The target was the protein component of ribonuclease P from a Gammaproteobacteria bacterium, part of the enzyme that matures the 5′ ends of transfer RNAs. The site spanned a hydrophobic patch of strands and helix, bordered by polar side chains, exposed backbone and several lysines.

Target sequence: MKIPALVGKKDFDNVFKNSDTSFSSGPFVVILKKNEISSARTGIIIQKKFVKLAVNRNYIKRKFREIIMRSKLNSYDAILMVKNKIEEFDKLKIKKNFIDLESKIEKI

Starting nanobody sequence: EVQLVESGGGVVQPGGSLRLSCVASRITDSLDFMAWYRQTPGNQRDWLATIFPGGSTRYADSVKGRFTVSRDNAKNTVYLQMNSLRPEDTALYYCRDFADDYWGQGTLVTVSS

Predicted structure:
Amino acid sequence: MKIPALVGKKDFDNVFKNSDTSFSSGPFVVILKKNEISSARTGIIIQKKFVKLAVNRNYIKRKFREIIMRSKLNSYDAILMVKNKIEEFDKLKIKKNFIDLESKIEKI
Amino acid sequence: EVQLVESGGGVVQPGGSLRLSCVASRITDSLDFMAWYRQTPGNQRDWLATIFPGGSTRYADSVKGRFTVSRDNAKNTVYLQMNSLRPEDTALYYCRDFADDYWGQGTLVTVSS
């Protein structure tokens, strides 16, 4: 079960250009833009210098897609960005950040 | 109350230059993930440029090559250097912080022939 991804520079730029809202929890920023299709789409930006190991980057990607899939944001383009280096990849702390993000999404 | 303050706007002749500043009002606020926009009366807000965490930048085609966004972490300030200004660059210019979704009040740039 997969949520479609944002594809290409144009789709990402449109979110930055026309974003309705954004918020953060710890090192994670979520940027939302209402789209004109009846489907959520996800974009994920994680620089290697901020999250070095691919397994950890994939963990973050999975967690973000999971909270969007559970959400009522079925007409939104949603980008997750990591904004600073995660020095110690602690899954408990990361899970707490994603619970916080999910709570903020529910208020949309 | 106001979390971001833009400055540096003013009146300039076509071909001129201006440097806009965006300063966070509290020391704990980080300007890691910022964008600049502009708006003219009666029109939608136009995205101009984004500076991403880690320092990479992205620009709208309309300003690429003329505008440069940069960050001074010591001053917690993001800049928009605007060169080769044209009358169509006349607008109210805003900065936006994506982490907390704050906007400034705007600084007016007028390019008059």

Nothing was measured at the bench; all structures and outcomes came from prediction. Residues are numbered sequentially along each chain, without an antibody scheme.

At the outset, binder F33, F52 and F98 covered the patch formed by target F16, V29, I31 and M81. The binder's CDR3 loop ran alongside target S19 to S24, while CDR2 reached target K9, D13, Q47 and K49.

## Step 1: F52P

F52P appeared to impair predicted binding and was dropped. In CDR2, phenylalanine had rested against target F16 and M81, whereas proline only grazed target Q47. Binder F33 also lost target F16 and I31, suggesting that the short, rigid residue disturbed packing beyond its own position.

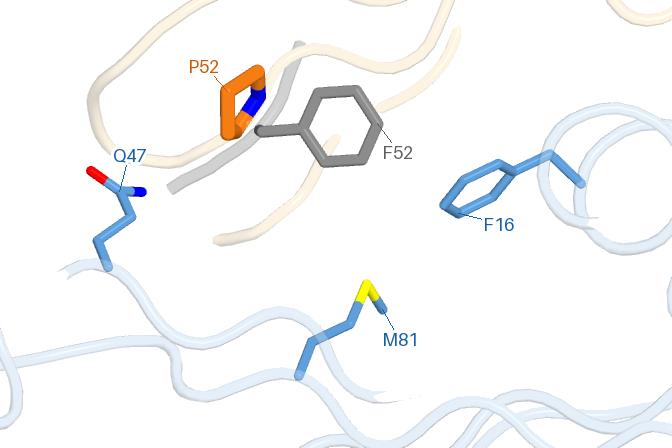
F52P beside target F16, Q47 and M81, with the old side chain gray, the new one orange and target residues blue. Throughout, dashed lines are the polar contacts of just the one model drawn; only those that persist from model to model count as bonds in the text.

## Step 2: D101N

The D101N variant, modelled with the target, was seemingly a stronger binder and became the working design. This CDR3 aspartate had hydrogen-bonded to target T21 and S22. Asparagine kept a bond to S22 and added one to the backbone of target D20. A neutral amide, able to donate hydrogen bonds, probably suited that acidic neighbourhood better.

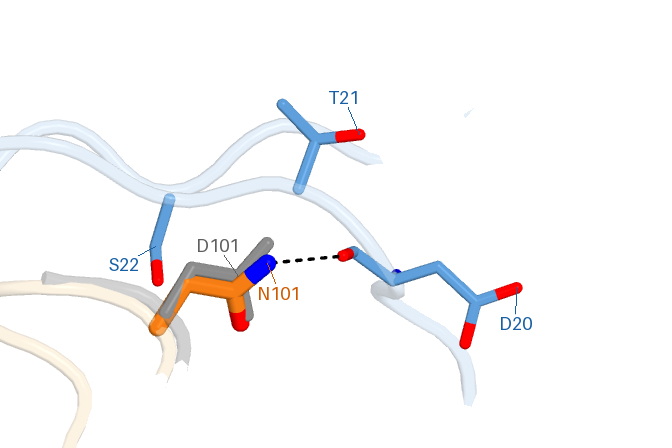
D101N with target D20, T21 and S22.

## Step 3: F52L + A99G

Swapping in F52L + A99G left predicted binding about the same, and neither edit was kept. Leucine preserved the contacts with target F16 and M81. In CDR3, glycine retained alanine's backbone hydrogen bonds to target S24 but no longer touched target K83.

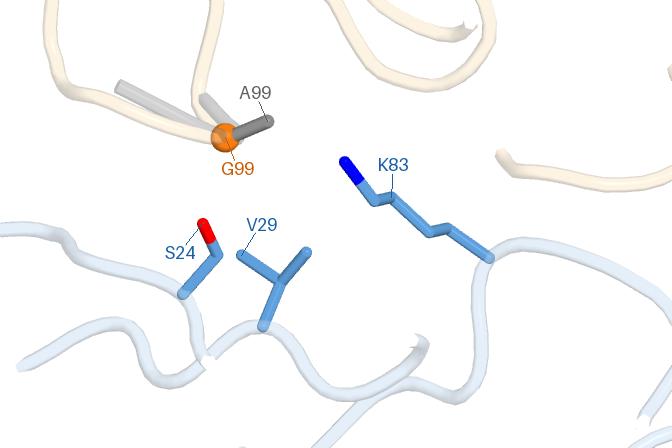
The A99G edit of the pair, with target S24, V29 and K83.

## Step 4: R96V

For R96V, the computed verdict was strongly destabilizing for binding, and arginine stayed. This CDR3 residue had hydrogen-bonded to the backbone of target S19, in a loop. A valine side chain cannot make such a bond, a plausible cause, although the variant could not be placed reliably on the target.

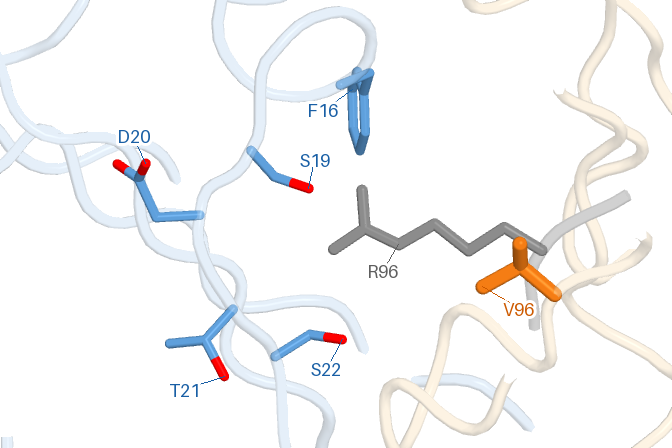
R96V near target F16 and S19 to S22.

## Step 5: A99G

According to the predictions, A99G alone appeared to compromise binding, so it was set aside. The bonds to target S24 survived, but the contact with target K83 went with the methyl group. Binder F33 also lost target I31, and binder F52 lost target M81, which suggested looser packing across the patch.

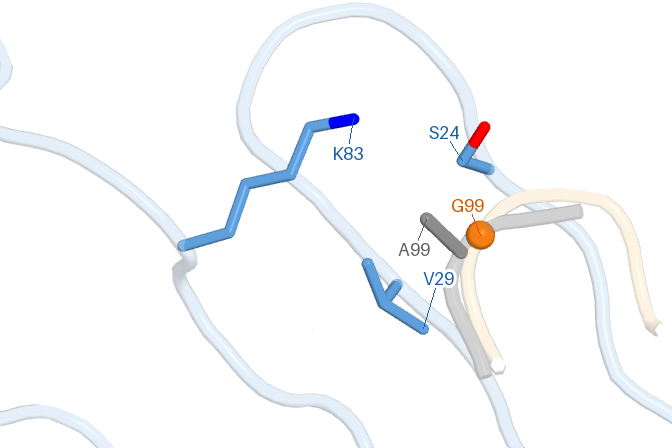
A99G with target S24, V29 and K83.

## Step 6: F52L

F52L alone appeared to have little effect on predicted binding and was not adopted. Leucine still met target F16 but lost M81, while binder T50 gained contact with target F16. A smaller hydrophobic residue seemed adequate, perhaps because its neighbour shared the packing.

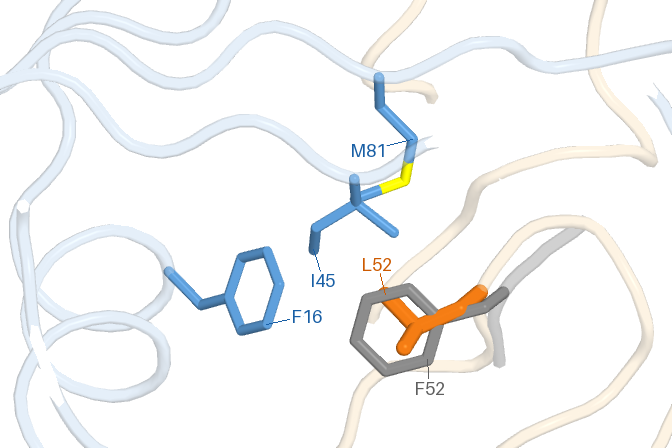
F52L among target F16, I45 and M81.

## Step 7: F33Y

Modelled in the complex, the F33Y variant was seemingly a far weaker binder and was discarded. This CDR1 phenylalanine had nestled among target F16, V29, I31 and M81; tyrosine reached only V29 and M81. The added hydroxyl probably fitted poorly, bringing both bulk and polarity to a nonpolar surface.

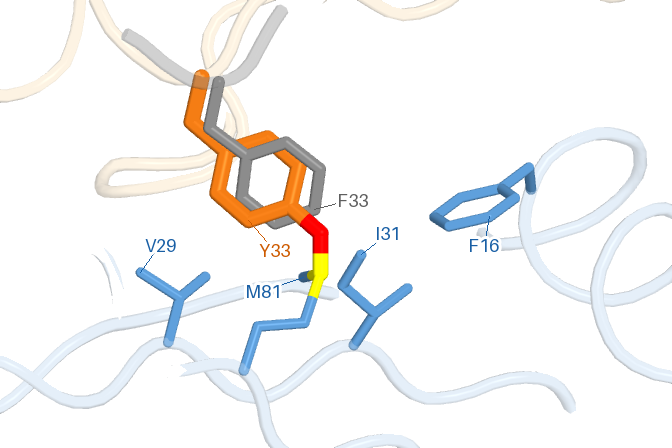
F33Y facing target F16, V29, I31 and M81.

## Step 8: R58Y

Swapping in R58Y was predicted to give a roughly equal binder, so the working design stood. The CDR2 arginine's salt bridge to target D13 gave way to a glancing contact with target I45. Binder D32 gained a salt bridge to target K83, which may have offset the loss.

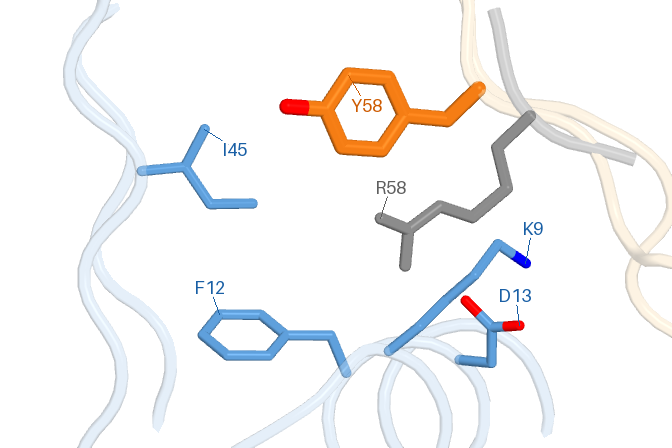
R58Y with target K9, F12, D13 and I45.

## Step 9: F33V + R58Y

For F33V + R58Y, the computed verdict was stabilizing for binding, and both edits joined D101N in the working design. Valine gave up phenylalanine's contacts with the hydrophobic patch and leaned on target K83. Tyrosine lost the bridge to target D13 and brushed target I45 and Q47. Binder D32 paired with target K83, and binder R45 gained a hydrogen bond to the backbone of target K17.

Since R58Y alone had been neutral, valine made the difference in its presence, though F33V was not tried alone. The smaller residue may have let the binder settle differently against the target.

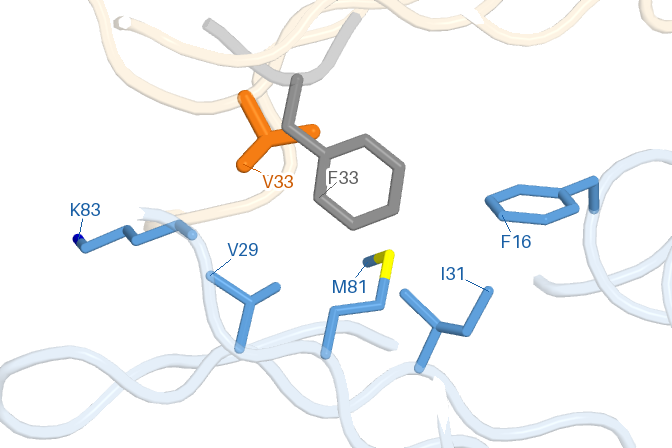
The F33V edit of the pair, with target F16, V29, I31, M81 and K83.

## Step 10: N101Y

In the modelling, N101Y appeared to compromise binding severely, and asparagine was retained. It had lain against target T21 and S22, hydrogen-bonding to S22 and the backbone of D20. The tyrosine variant yielded no trustworthy arrangement of the complex; its ring was perhaps too large for this close polar fit.

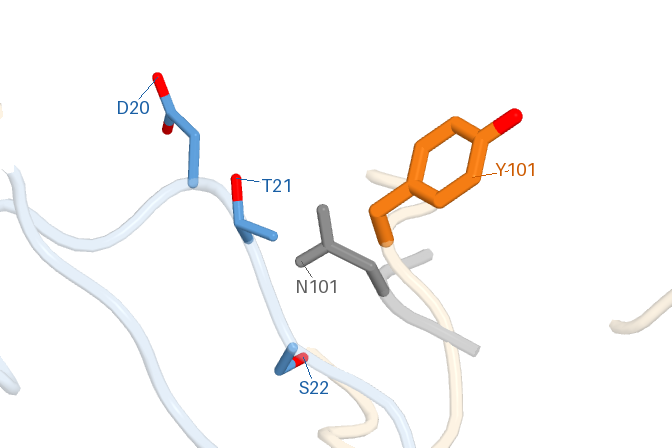
N101Y beside target D20, T21 and S22.

## Step 11: R96E

R96E appeared to impair predicted binding greatly and was dropped. As with valine, replacing the arginine that bonded to the backbone of target S19 left no dependable placement. Glutamate's carboxylate cannot donate that bond, and it may also have been repelled by nearby target D20.

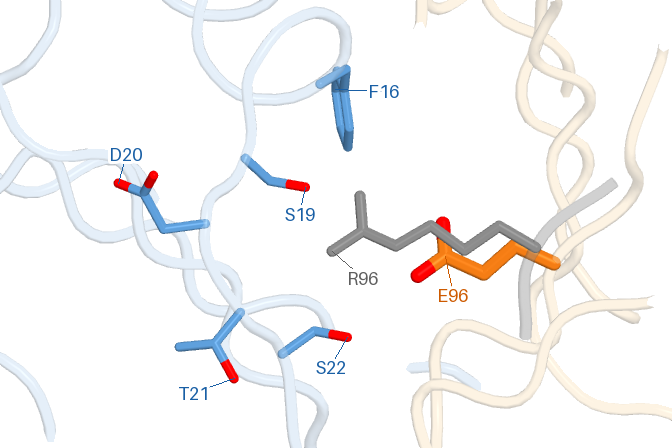
R96E near target F16 and S19 to S22.

## Step 12: T50V

The modelled T50V variant was seemingly a weaker binder and was not kept. At this CDR2 position both residues touched target F16, but with valine the backbone of binder Y59 lost its hydrogen bond to target K9. The side chains are similar in shape, so threonine's hydroxyl may have mattered, though the contacts did not show how.

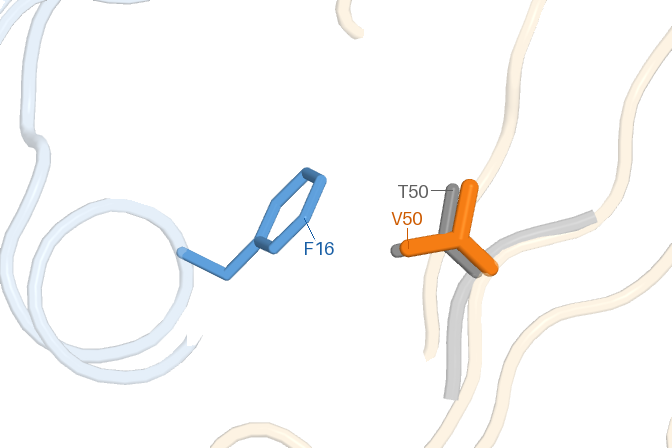
T50V against target F16.

## Step 13: Y58K

Swapping in Y58K was predicted to leave a far weaker binder, so tyrosine stayed. Lysine lay against target I45, which tyrosine had only skimmed, but binder R45 lost its backbone bonds to target K17 and S19 and its salt bridge to D20. Arginine had been tolerated at position 58 earlier, making this wider disturbance a likelier cause than positive charge alone.

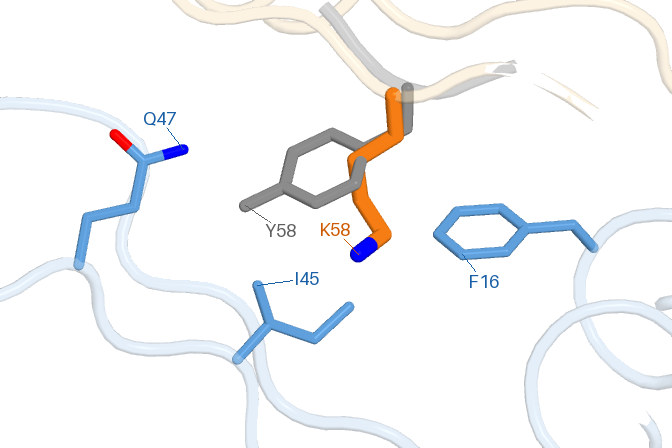
Y58K with target F16, I45 and Q47.

## Step 14: S56R

The predicted verdict on S56R was strongly destabilizing for binding, and it was discarded. This CDR2 serine had hydrogen-bonded to target Q47 and K49; arginine merely rested on Q47. Losing those bonds and bringing a long, positive side chain near a lysine probably both contributed.

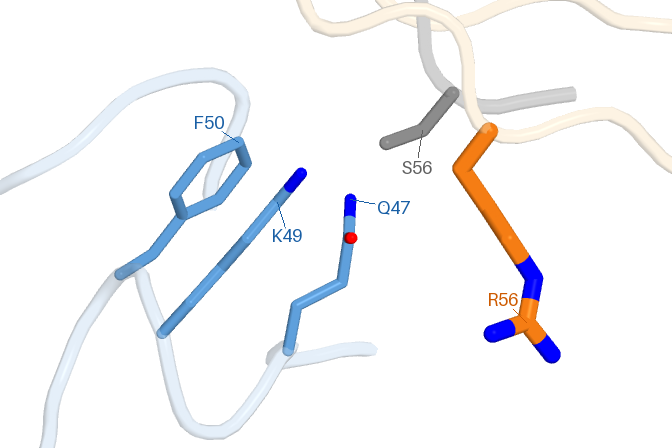
S56R beside target Q47, K49 and F50.

## Step 15: A99G

According to the predictions, A99G now appeared to boost binding, and it entered the working design. Alanine had been making only faint contact with target S22 to S24. Glycine restored the backbone hydrogen bonds to target S24, and binder V33 gained target M81.

In step 5, alanine already made those bonds, so glycine had little to offer. After F33V + R58Y, removing the methyl group probably let CDR3 close up against the target strand again.

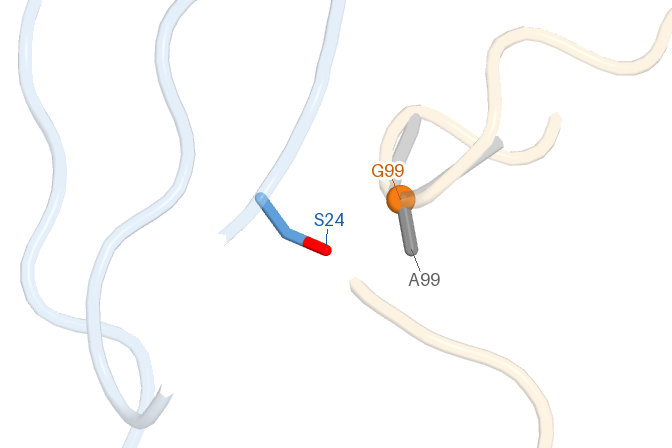
A99G alongside target S24.

## Step 16: F98I

F98I appeared to impair predicted binding sharply and was dropped. The CDR3 phenylalanine had spanned target F16, S22 and I31. Isoleucine kept the backbone bond to S22, but its side chain met only I31. The broad ring seemed necessary to cover the patch, perhaps especially with a small residue at binder position 33.

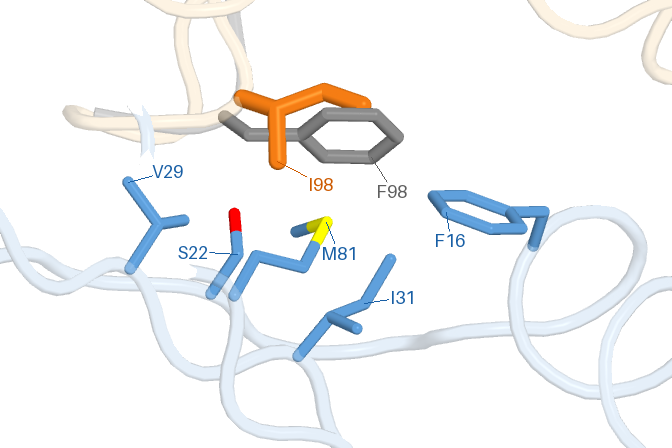
F98I among target F16, S22, V29, I31 and M81.

## Step 17: P53F

The P53F variant was seemingly a weaker binder in the modelled complex, and proline remained. This CDR2 proline had sat against target K83, which the larger phenylalanine hardly reached. Binder T50 also lost target F16, hinting that proline helped hold the loop in shape.

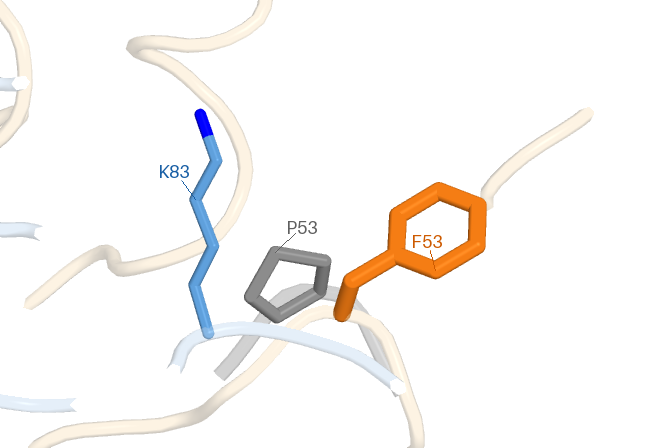
P53F next to target K83.

## Step 18: F52E

Swapping in F52E left predicted binding about the same, and the working design was unchanged. Glutamate kept phenylalanine's contact with target M81 but lost K83. Binder Y58 gained contact with target I45 and M81 and a hydrogen bond to Q47, possibly in compensation.

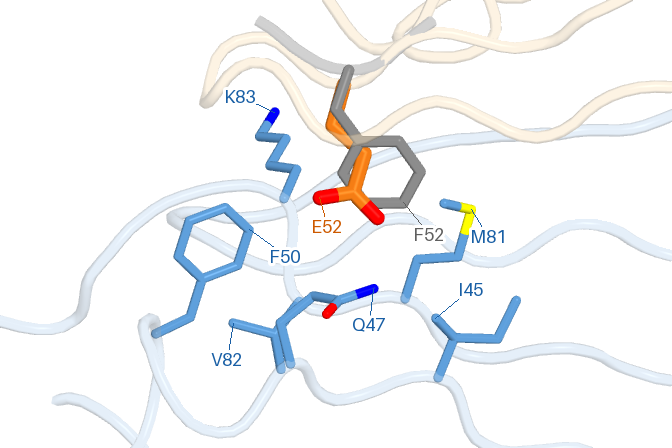
F52E with target I45, Q47, F50, M81, V82 and K83.

## The resulting design

The best design was that of step 15, carrying F33V + R58Y + A99G + D101N. It was predicted to bind far better than the start, with a confidently modelled interface.

Final sequence: EVQLVESGGGVVQPGGSLRLSCVASRITDSLDVMAWYRQTPGNQRDWLATIFPGGSTYYADSVKGRFTVSRDNAKNTVYLQMNSLRPEDTALYYCRDFGDNYWGQGTLVTVSS

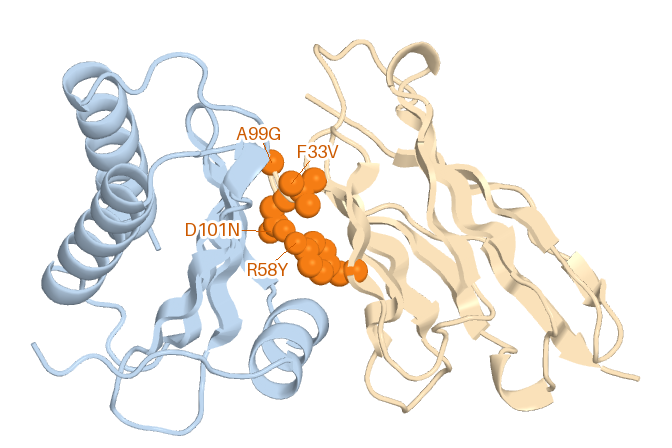
The whole final complex, with the target pale blue, the binder pale orange and side chains changed from the start as orange spheres.

## What the target wanted

The predictions favored a CDR3 fitted closely to target S19 to S24: arginine at 96 and a small neutral amide at 101 to bond with exposed backbone, and phenylalanine at 98 to cover target F16 and I31. Glycine at 99 helped only once F33V + R58Y was present.

Elsewhere on the binder, they favored valine at 33 paired with tyrosine at 58, threonine at 50 against target F16, proline at 53 against target K83, and a small hydrogen-bonding serine at 56. Framework Y37, R45 and W47 held the target's D13 to D20 stretch, while binder D32, D46 and D61 paired with target K83, K17 and K9, respectively; none of these was tested by an edit. Binder position 52 was permissive, accepting leucine or glutamate but not proline.

The edits predicted to be most worth avoiding were valine or glutamate at 96, isoleucine at 98, tyrosine at 33 or 101, arginine at 56 and lysine at 58.